# Designing a minibinder against spermidine N(1)-acetyltransferase

## The two sequences and the site

The target is spermidine N(1)-acetyltransferase from Bacillota, an enzyme that transfers an acetyl group to spermidine; the chain used here may be one domain of it.

Target: MRIEDAIIDLGDHQLLLRNAGEEDAEMLLECLKTTCGETRFLVKEPEEIDLTLDDERKFIHNQNESKQNIMLLGFVDGEYVGNCSLMGMEQGRYHHRASLGIALYQKYTGRGIGKAMIGKLIEIAKEHQFEQIELEVVADNQRAIALYKKMGFEIFGTFPNNMKYKDGTYADAYWMMKRL

Starting binder, 67 residues: MSAELMERLLEALMRMYGFRIGWILYYKLREGEESPAKVKAFLRALRRSMERAGRRLPPEAEEVLRS

Here is the predicted structure of the unmutated complex.
């Protein structure tokens, strides 16, 4: 899905949310490989799972042409701060459901950017007539969980031992949902 | 493999690994070949990779491997 560029006033600064273009592909791939708040599942296996610039371009094209998916890039003062996304399903019995994802650089957390991104995605989901938004969050992420709760999300399930840290301790993941 | 199971797999990958990574992994799975043997080989490689990172495959992926 494409949108008009959105400018959200955060008081001291403005958040720009826009679709990605082909020119953003190299930046997005580099951010992914350097762990810019994205998941750390990048595998250095031979060829089968290696993410390429062509993969990133195909992803951008698919999201922009999609009827049920959107990814927005966030910028503050011309600096890339992260991305947010909403994904629907094509299958008829799942088309009422949307999944939410947000990835912010750690240094940009705590500035109202995540709230603004969630708010924009909720608006888009309502306009597209989704009936619910779903997400997964690490149970130890108390700040994100508190924000999601304030925005009307509720925990509906737990994935036990979803992550194992390098020190050998485990973390659960919560599944959360907001009815629209 | 049924279209329904594959779409559930897509959802599970996106929930666990994030929208962008989950979609790209699913697209690589689908765009290359739709052979059940190739799909399972890809998922076994992904399982090995995730285990090295201390993570588990989503239940939907394990269901595909059992099918």
């Amino acid at each position: 899905m494409r949108i008009e560029d959105a400018i959200i006033d955060l008081g001291d600064h403005q958040l720009l949310l826009r679709n990605a273009g082909e020119e953003d592909a190299e930046m997005l791939l580099e951010c992914l490989k350097t762990t810019c708040g994205e998941t750390r599942f990048l595998v250095k296996e031979p060829e089968e799972i290696d993410l390429t610039l062509d993969d990133e371009r195909k992803f951008i094209h698919n999201q922009n042409e999609s009827k049920q998916n959107i990814m927005l890039l966030g910028f503050v003062d011309g600096e890339y701060v992260g991305n947010c996304s909403l994904m629907g399903m094509e299958q008829g019995r799942y088309h009422h459901r949307a999944s939410l994802g947000i990835a912010l650089y750690q240094k940009y957390t705590g500035r109202g950017i995540g709230k603004a991104m969630i708010g924009k995605l909720i608006e888009i989901a309502k306009e597209h007539q989704f009936e619910q938004i779903e997400l997964e969050v690490v149970a130890d992420n108390q700040r994100a969980i508190a924000l999601y709760k304030k925005m009307g999300f509720e925990i509906f399930g737990t994935f036990p031992n979803n992550m194992k840290y390098k020190d050998g301790t485990y973390a659960d993941a919560y599944w959360m949902m907001k009815r629209l | 493999m049924s279209a329904e199971l594959m779409e559930r797999l897509l959802e599970a990958l996106m929930r666990m690994y994030g929208f962008r990574i989950g979609w790209i992994l699913y697209y690589k799975l689908r765009e290359g070949e739709e052979s059940p043997a190739k799909v399972k080989a890809f998922l076994r490689a992904l399982r090995r990779s995730m285990e090295r990172a201390g993570r588990r495959l989503p239940p939907e992926a394990e269901e595909v491997l059992r099918s």

The binder uses three helices. Helix 2 lies across a target helix containing Asp55, Glu56, Lys58 and Phe59, near the nonpolar residues Leu32 and Met71. Helix 1 runs past a strand at Met87 and the loop after it, Met89 to Gln91. Helix 3 sits beside another target loop, Glu45 to Leu51, which is rich in acidic residues but also offers Ile49.

Nothing here has been measured: the structures are models, and each verdict comes from a computed judgement of the interface, not from a binding experiment. Every design is compared with the parent sequence, meaning the best design up to that point.

## Helix 2 over the target's Phe59

The first design carries p.Arg20Leu/p.Trp23Asn. In the parent sequence, binder Arg20 contacts target Leu32, Phe59 and Met71 and forms a salt bridge with Glu56, while Trp23 lies against Phe59. The design ranks lower, so the parent sequence stays as it is. The model does not place the new side chains reliably, so their contacts cannot be read. A likely reason is that leucine cannot pair with Glu56 and asparagine offers Phe59 little nonpolar surface.

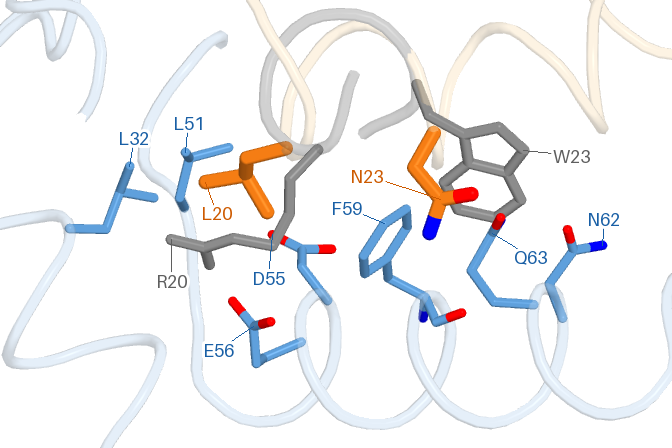
Close-up of p.Arg20Leu/p.Trp23Asn laid onto the earlier design's pose, with the old side chains in gray, the new ones in orange and target residues including Leu32, Glu56 and Phe59 in blue. These views use one predicted model apiece and draw its polar contacts as dashes; the text goes by what most predictions agree on, which may be fewer bonds.

The next design changes the same two positions, this time as p.Arg20Trp/p.Trp23Val. The old contacts are those just described: Arg20 with the nonpolar patch and Glu56, Trp23 with Phe59. This design is expected to be a weaker binder than the parent sequence, which is kept. Again the variant's pose is too uncertain to interpret. Tryptophan supplies bulk at position 20 but no positive charge, which may matter beside Glu56.

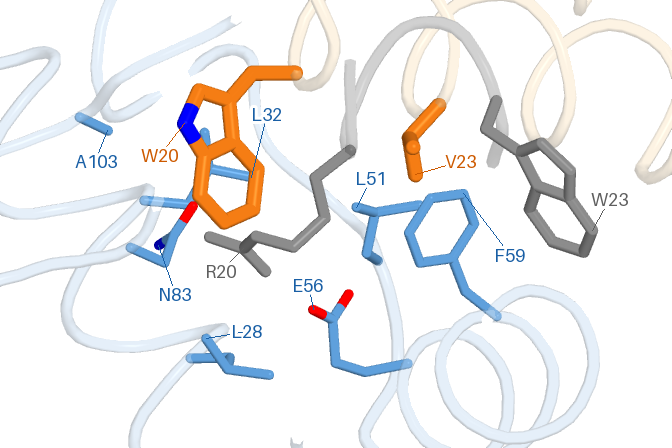
Close-up of p.Arg20Trp/p.Trp23Val, with target residues including Leu28, Leu32, Glu56 and Phe59.

## Helix 1 along the Met87 strand

Attention moves to helix 1 with p.Glu11Phe/p.Met14Val. Glu11 forms a salt bridge with target Arg97 but also sits near Glu134, which has the same charge. Met14 contacts Met87. Predicted affinity is higher, and both mutations enter the parent sequence. Phe11 now lies against Met87 and Met89, and Val14 keeps Met87. Elsewhere, Leu10 also reaches Met87 and Phe19 reaches Met71. The nonpolar Phe11 probably suits the methionines, although the two mutations are not separated.

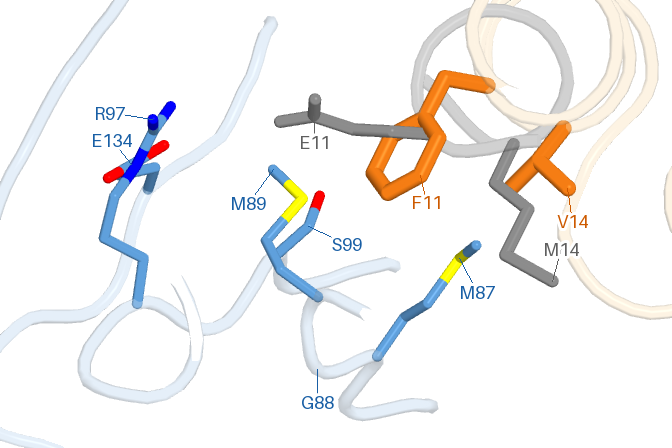
Close-up of p.Glu11Phe/p.Met14Val, with target residues including Met87, Met89, Arg97 and Glu134.

The following design, p.Glu7Ile/p.Trp23Tyr, joins helix 1 to helix 2. Glu7 touches target Gln91 and lies close to the like-charged Glu90; Trp23 contacts Phe59 and Met87. Together the mutations are predicted to be harmful, and neither is carried forward. With no dependable placement for the variant, the contacts do not settle the cause. Tyrosine is aromatic but smaller than tryptophan, so it may cover less of Phe59 and Met87.

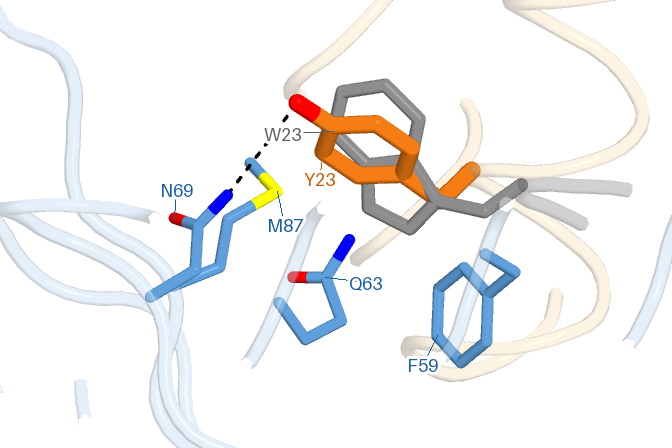
Close-up of p.Trp23Tyr, with target residues Phe59, Gln63, Asn69 and Met87.

## Helix 3 beside the loop, and helix 1 again

On helix 3, the design is p.Phe42Met/p.Ala45Tyr. Phe42 rests on target Ile49, and Ala45 makes only slight contact with Glu47 and Ile49. The design ranks lower than the parent sequence, which remains unchanged. The model gives no trustworthy position for either new side chain. One possibility is that the much larger Tyr45 crowds the nearby loop, but this result cannot tell that apart from the loss of Phe42.

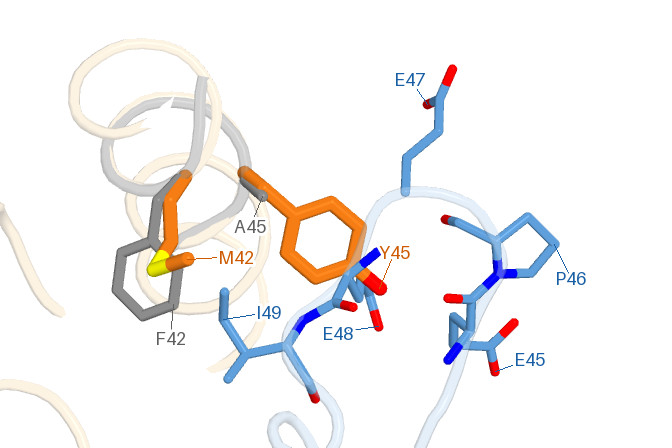
Close-up of p.Ala45Tyr/p.Phe42Met laid onto the earlier design's pose, with target residues Glu45, Pro46, Glu47, Glu48 and Ile49.

Back on helix 1, the next design has p.Leu10Gly/p.Arg15Tyr. Leu10 contacts target Met87, and Arg15 both touches Glu136 and forms a salt bridge with it. Predicted affinity is lower, and the parent sequence stands. The new arrangement is not resolved with confidence. Glycine has no side chain to cover Met87, and tyrosine has no positive charge for Glu136; either loss could contribute.

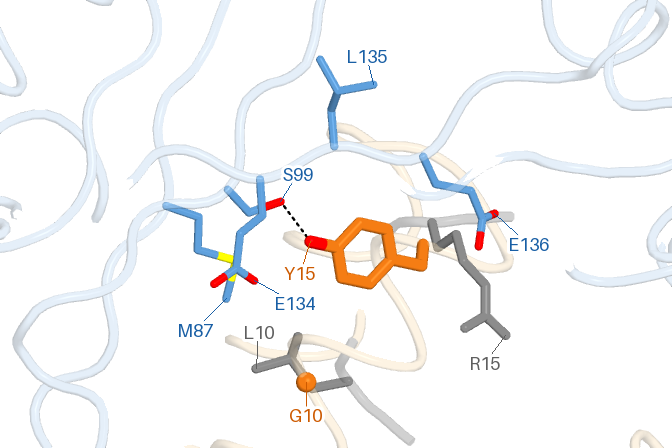
Close-up of p.Arg15Tyr/p.Leu10Gly, with target residues including Met87, Glu134 and Glu136.

## Arg20 and the residues around it

Position 20 returns in p.Arg20Tyr/p.Leu46Ile. Arg20 now contacts target Leu28, Leu32, Glu56, Phe59 and Met71 and keeps its salt bridge with Glu56, while Leu46 on helix 3 contacts Ile49. The design is expected to bind less strongly than the parent sequence and is set aside. Its side chains are not placed with confidence. As with leucine and tryptophan, the lost charge opposite Glu56 is a plausible cause.

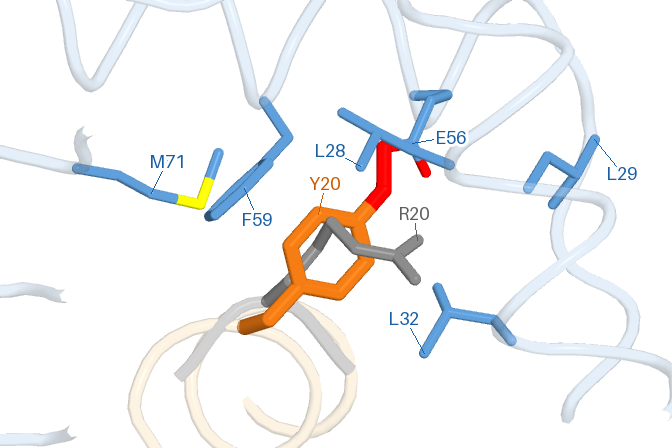
Close-up of p.Arg20Tyr, with target residues including Leu28, Leu32, Glu56, Phe59 and Met71.

The next design is p.Glu7Gln/p.Ile24Thr. Glu7 touches target Gln91 near Glu90, and Ile24 contacts Leu51 and Phe59. This pair is predicted to be severely harmful, and the parent sequence is retained. No reliable pose is available to show what replaces the old contacts. Threonine is more polar than isoleucine, which may suit Leu51 and Phe59 poorly, but the glutamine change cannot be excluded as a contributor.

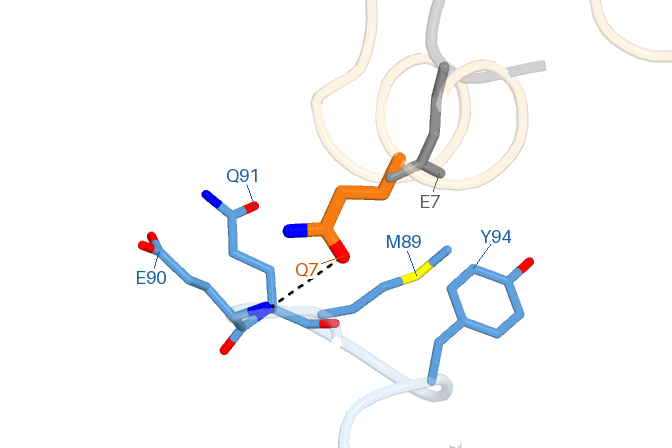
Close-up of p.Glu7Gln, with target residues Met89, Glu90, Gln91 and Tyr94.

In p.Arg20Ala/p.Leu46Ile, the helix 3 mutation is the same as in the tyrosine design, and only residue 20 differs. The parent contacts are again Arg20 with the Leu28, Leu32, Phe59 and Met71 patch and Glu56, and Leu46 with Ile49. The design ranks far lower than the parent sequence, which stays in place. Its pose is also uncertain. Alanine lacks both the charge and the bulk of arginine, which may explain why the drop is larger than with tyrosine.

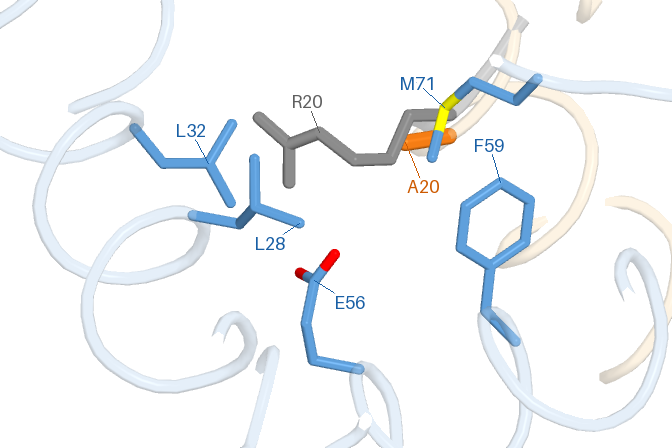
Close-up of p.Arg20Ala laid onto the earlier design's pose, with target residues Leu28, Leu32, Glu56, Phe59 and Met71.

Two arginines change in p.Arg15Gln/p.Arg20Ile. Arg15 pairs with target Glu136, and Arg20 pairs with Glu56 while covering the nonpolar patch. The design is predicted to be a weaker binder, so both arginines remain. Here the new contacts can be read: Gln15 still touches Glu136, and Ile20 still touches Leu32, Phe59 and Met71, but both salt bridges are gone. This suggests that nonpolar contact alone does not make up for the missing charges.

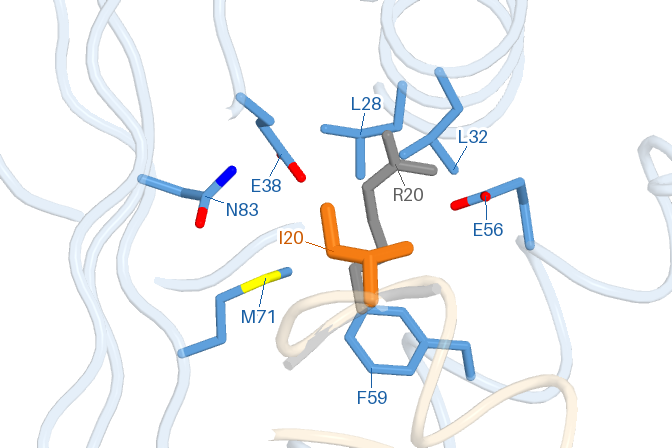
Close-up of p.Arg20Ile, with target residues including Leu32, Glu56, Phe59 and Met71.

The same glutamine appears in p.Arg15Gln/p.Arg52Pro. Arg15 has its salt bridge with target Glu136, and Arg52, on helix 3, has one with Glu48. Predicted affinity falls far below that of the parent sequence, and neither mutation is kept. The variant's contacts cannot be assigned. Proline carries no charge to meet Glu48 and tends to disrupt helices, so it may be a large part of the problem, though Gln15 changes too.

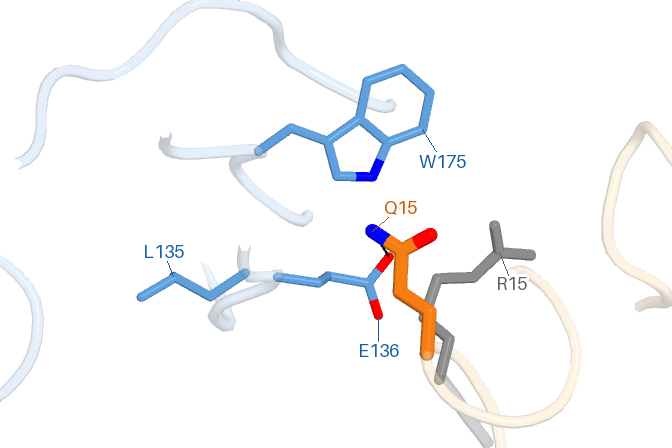
Close-up of p.Arg15Gln, with target residues Leu135, Glu136 and Trp175.

## The aromatic residues of helix 2

The next design is p.Ile21Tyr/p.Tyr27Leu. Ile21 contacts target Leu32 and Leu42; Tyr27 contacts Phe59 and Asn62 and hydrogen-bonds to Gln63. The pair is predicted to be helpful, and both mutations join the parent sequence. Tyr21 keeps Leu32 and reaches Phe41 and Leu51, while Leu27 keeps Phe59 and Asn62 but gives up the hydrogen bond. The larger aromatic side chain at position 21 may more than repay that loss, though the pair is untested apart.

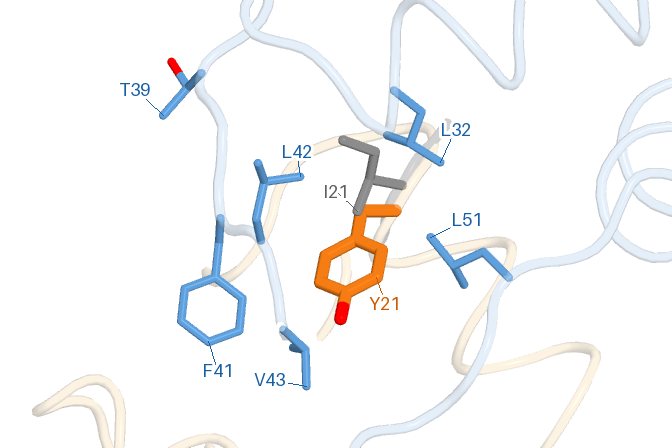
Close-up of p.Ile21Tyr, with target residues including Leu32, Phe41, Leu42 and Leu51.

Now comes p.Leu13Phe/p.Phe19Tyr. Leu13 has no lasting contact with the target, while Phe19 touches Phe59, Met71, Ser85 and Met87. The design ranks higher, and both mutations are carried forward. Tyr19 holds all of those contacts and adds a hydrogen bond to Gln63. Its hydroxyl group gives that polar residue a partner, a likely benefit. Phe13 still does not touch the target, so the contacts do not show whether it contributes.

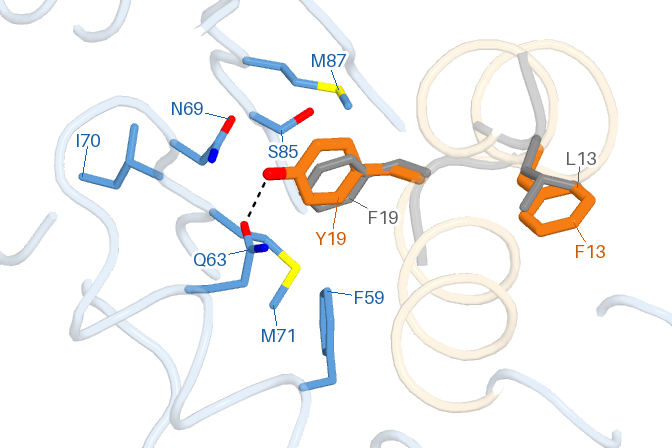
Close-up of p.Phe19Tyr/p.Leu13Phe, with target residues including Phe59, Gln63, Met71, Ser85 and Met87.

## The helix ends and the acidic loop

At the start of helix 1 and the end of helix 2, the design is p.Ala3Pro/p.Gly32Arg. Ala3 touches target Gln91, and Gly32 touches nothing consistently. Predicted affinity is higher, and the parent sequence takes up both mutations. Pro3 keeps Gln91, while Arg32 settles against Glu48. On helix 3, Ser49 gains a hydrogen bond and Arg52 a salt bridge, both with Glu45. A positive charge beside this acidic loop is a sensible explanation, though Pro3 arrives at the same time.

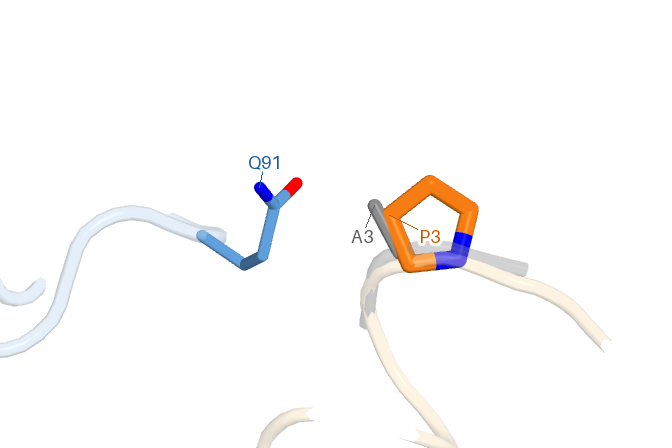
Close-up of p.Ala3Pro, with target residue Gln91.

The next design, p.Phe11Tyr/p.Arg32Gly, returns position 32 to glycine. Phe11 lies on target Met87 and Met89, and Arg32 on Glu48. The design is expected to be a weaker binder, so Phe11 and Arg32 stay. Tyr11 keeps both methionines and adds hydrogen bonds to the backbone of Met87 and Gly88, but Gly32 touches nothing, and Ser49 loses its bond to Glu45. Losing the positive charge near Glu48 may outweigh what Tyr11 gains.

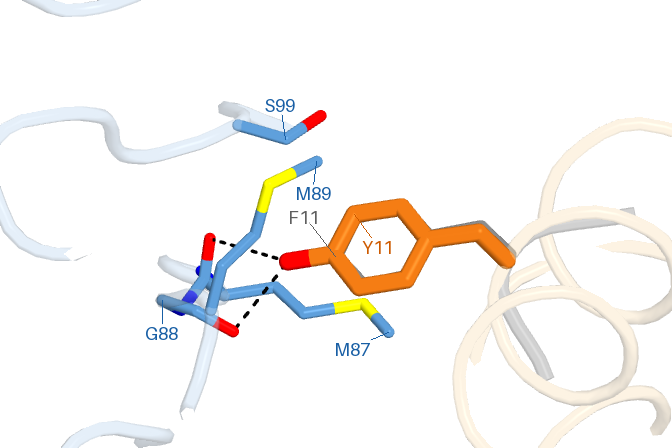
Close-up of p.Phe11Tyr, with target residues Met87, Gly88, Met89 and Ser99.

## Arg20 and Tyr21 side by side

Neighbouring positions change in p.Arg20Leu/p.Tyr21Leu. Arg20 covers target Leu28, Leu32, Phe59 and Met71, hydrogen-bonds to the backbone of Leu28 and pairs with Glu56; Tyr21 contacts Leu32, Arg40, Phe41 and Leu51. The design ranks far lower, and the parent sequence is unchanged. Leu20 retains only Leu32 and Phe59, and Leu21 only Leu32 and Leu51. The loss of charge at one position and aromatic surface at the other fits the large drop, without dividing the blame.

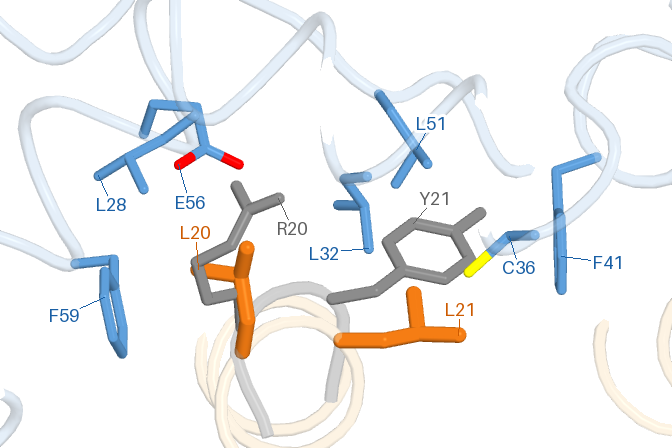
Close-up of p.Arg20Leu/p.Tyr21Leu, with target residues including Leu28, Leu32, Phe41, Leu51, Glu56 and Phe59.

The best design overall is therefore the parent sequence that took up Pro3 and Arg32. It ranks far above the starting binder, and its interface is modelled with confidence.

Final binder: MSPELMERLLFAFVRMYGYRYGWILYLKLREREESPAKVKAFLRALRRSMERAGRRLPPEAEEVLRS

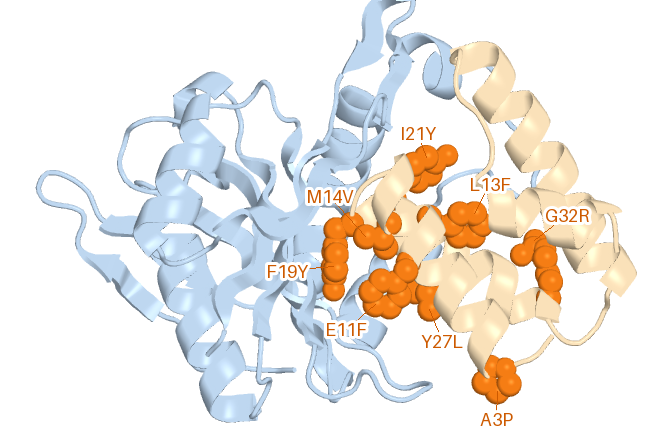
The whole final complex, with the target in pale blue, the binder in pale orange and the side chains that differ from the start shown as orange spheres.

## What this target wants from a binder

The predictions favor a helix 2 that combines charge with broad nonpolar cover. Arg20 is the clearest case: leucine, tryptophan, tyrosine, alanine and isoleucine all rank lower there, always with a second mutation present. A long, positively charged side chain can pair with Glu56 and still cover Leu32 and Phe59. Trp23 also seems worth keeping, since asparagine, valine and tyrosine all appear in lower-ranked pairs. Tyrosine at 19 and 21 and leucine at 27 belong to favored designs, and a nonpolar residue at 24 looks prudent.

Helix 1 should offer Met87 and Met89 a nonpolar face, through Leu10, Phe11 and Val14. Glu7 and Arg15 are best left alone, but the evidence is indirect: their replacements were always paired, and Arg15 has no lasting target contact in the final model.

Near the acidic loop, positive side chains at 32 and 52 are favored, with Phe42 and Leu46 against Ile49. What to avoid is removing positive charge beside Glu45, Glu48 or Glu56, placing polar or very small side chains over Phe59, and putting proline within helix 3. Because mutations came in pairs, these are preferences to test one at a time, not settled rules.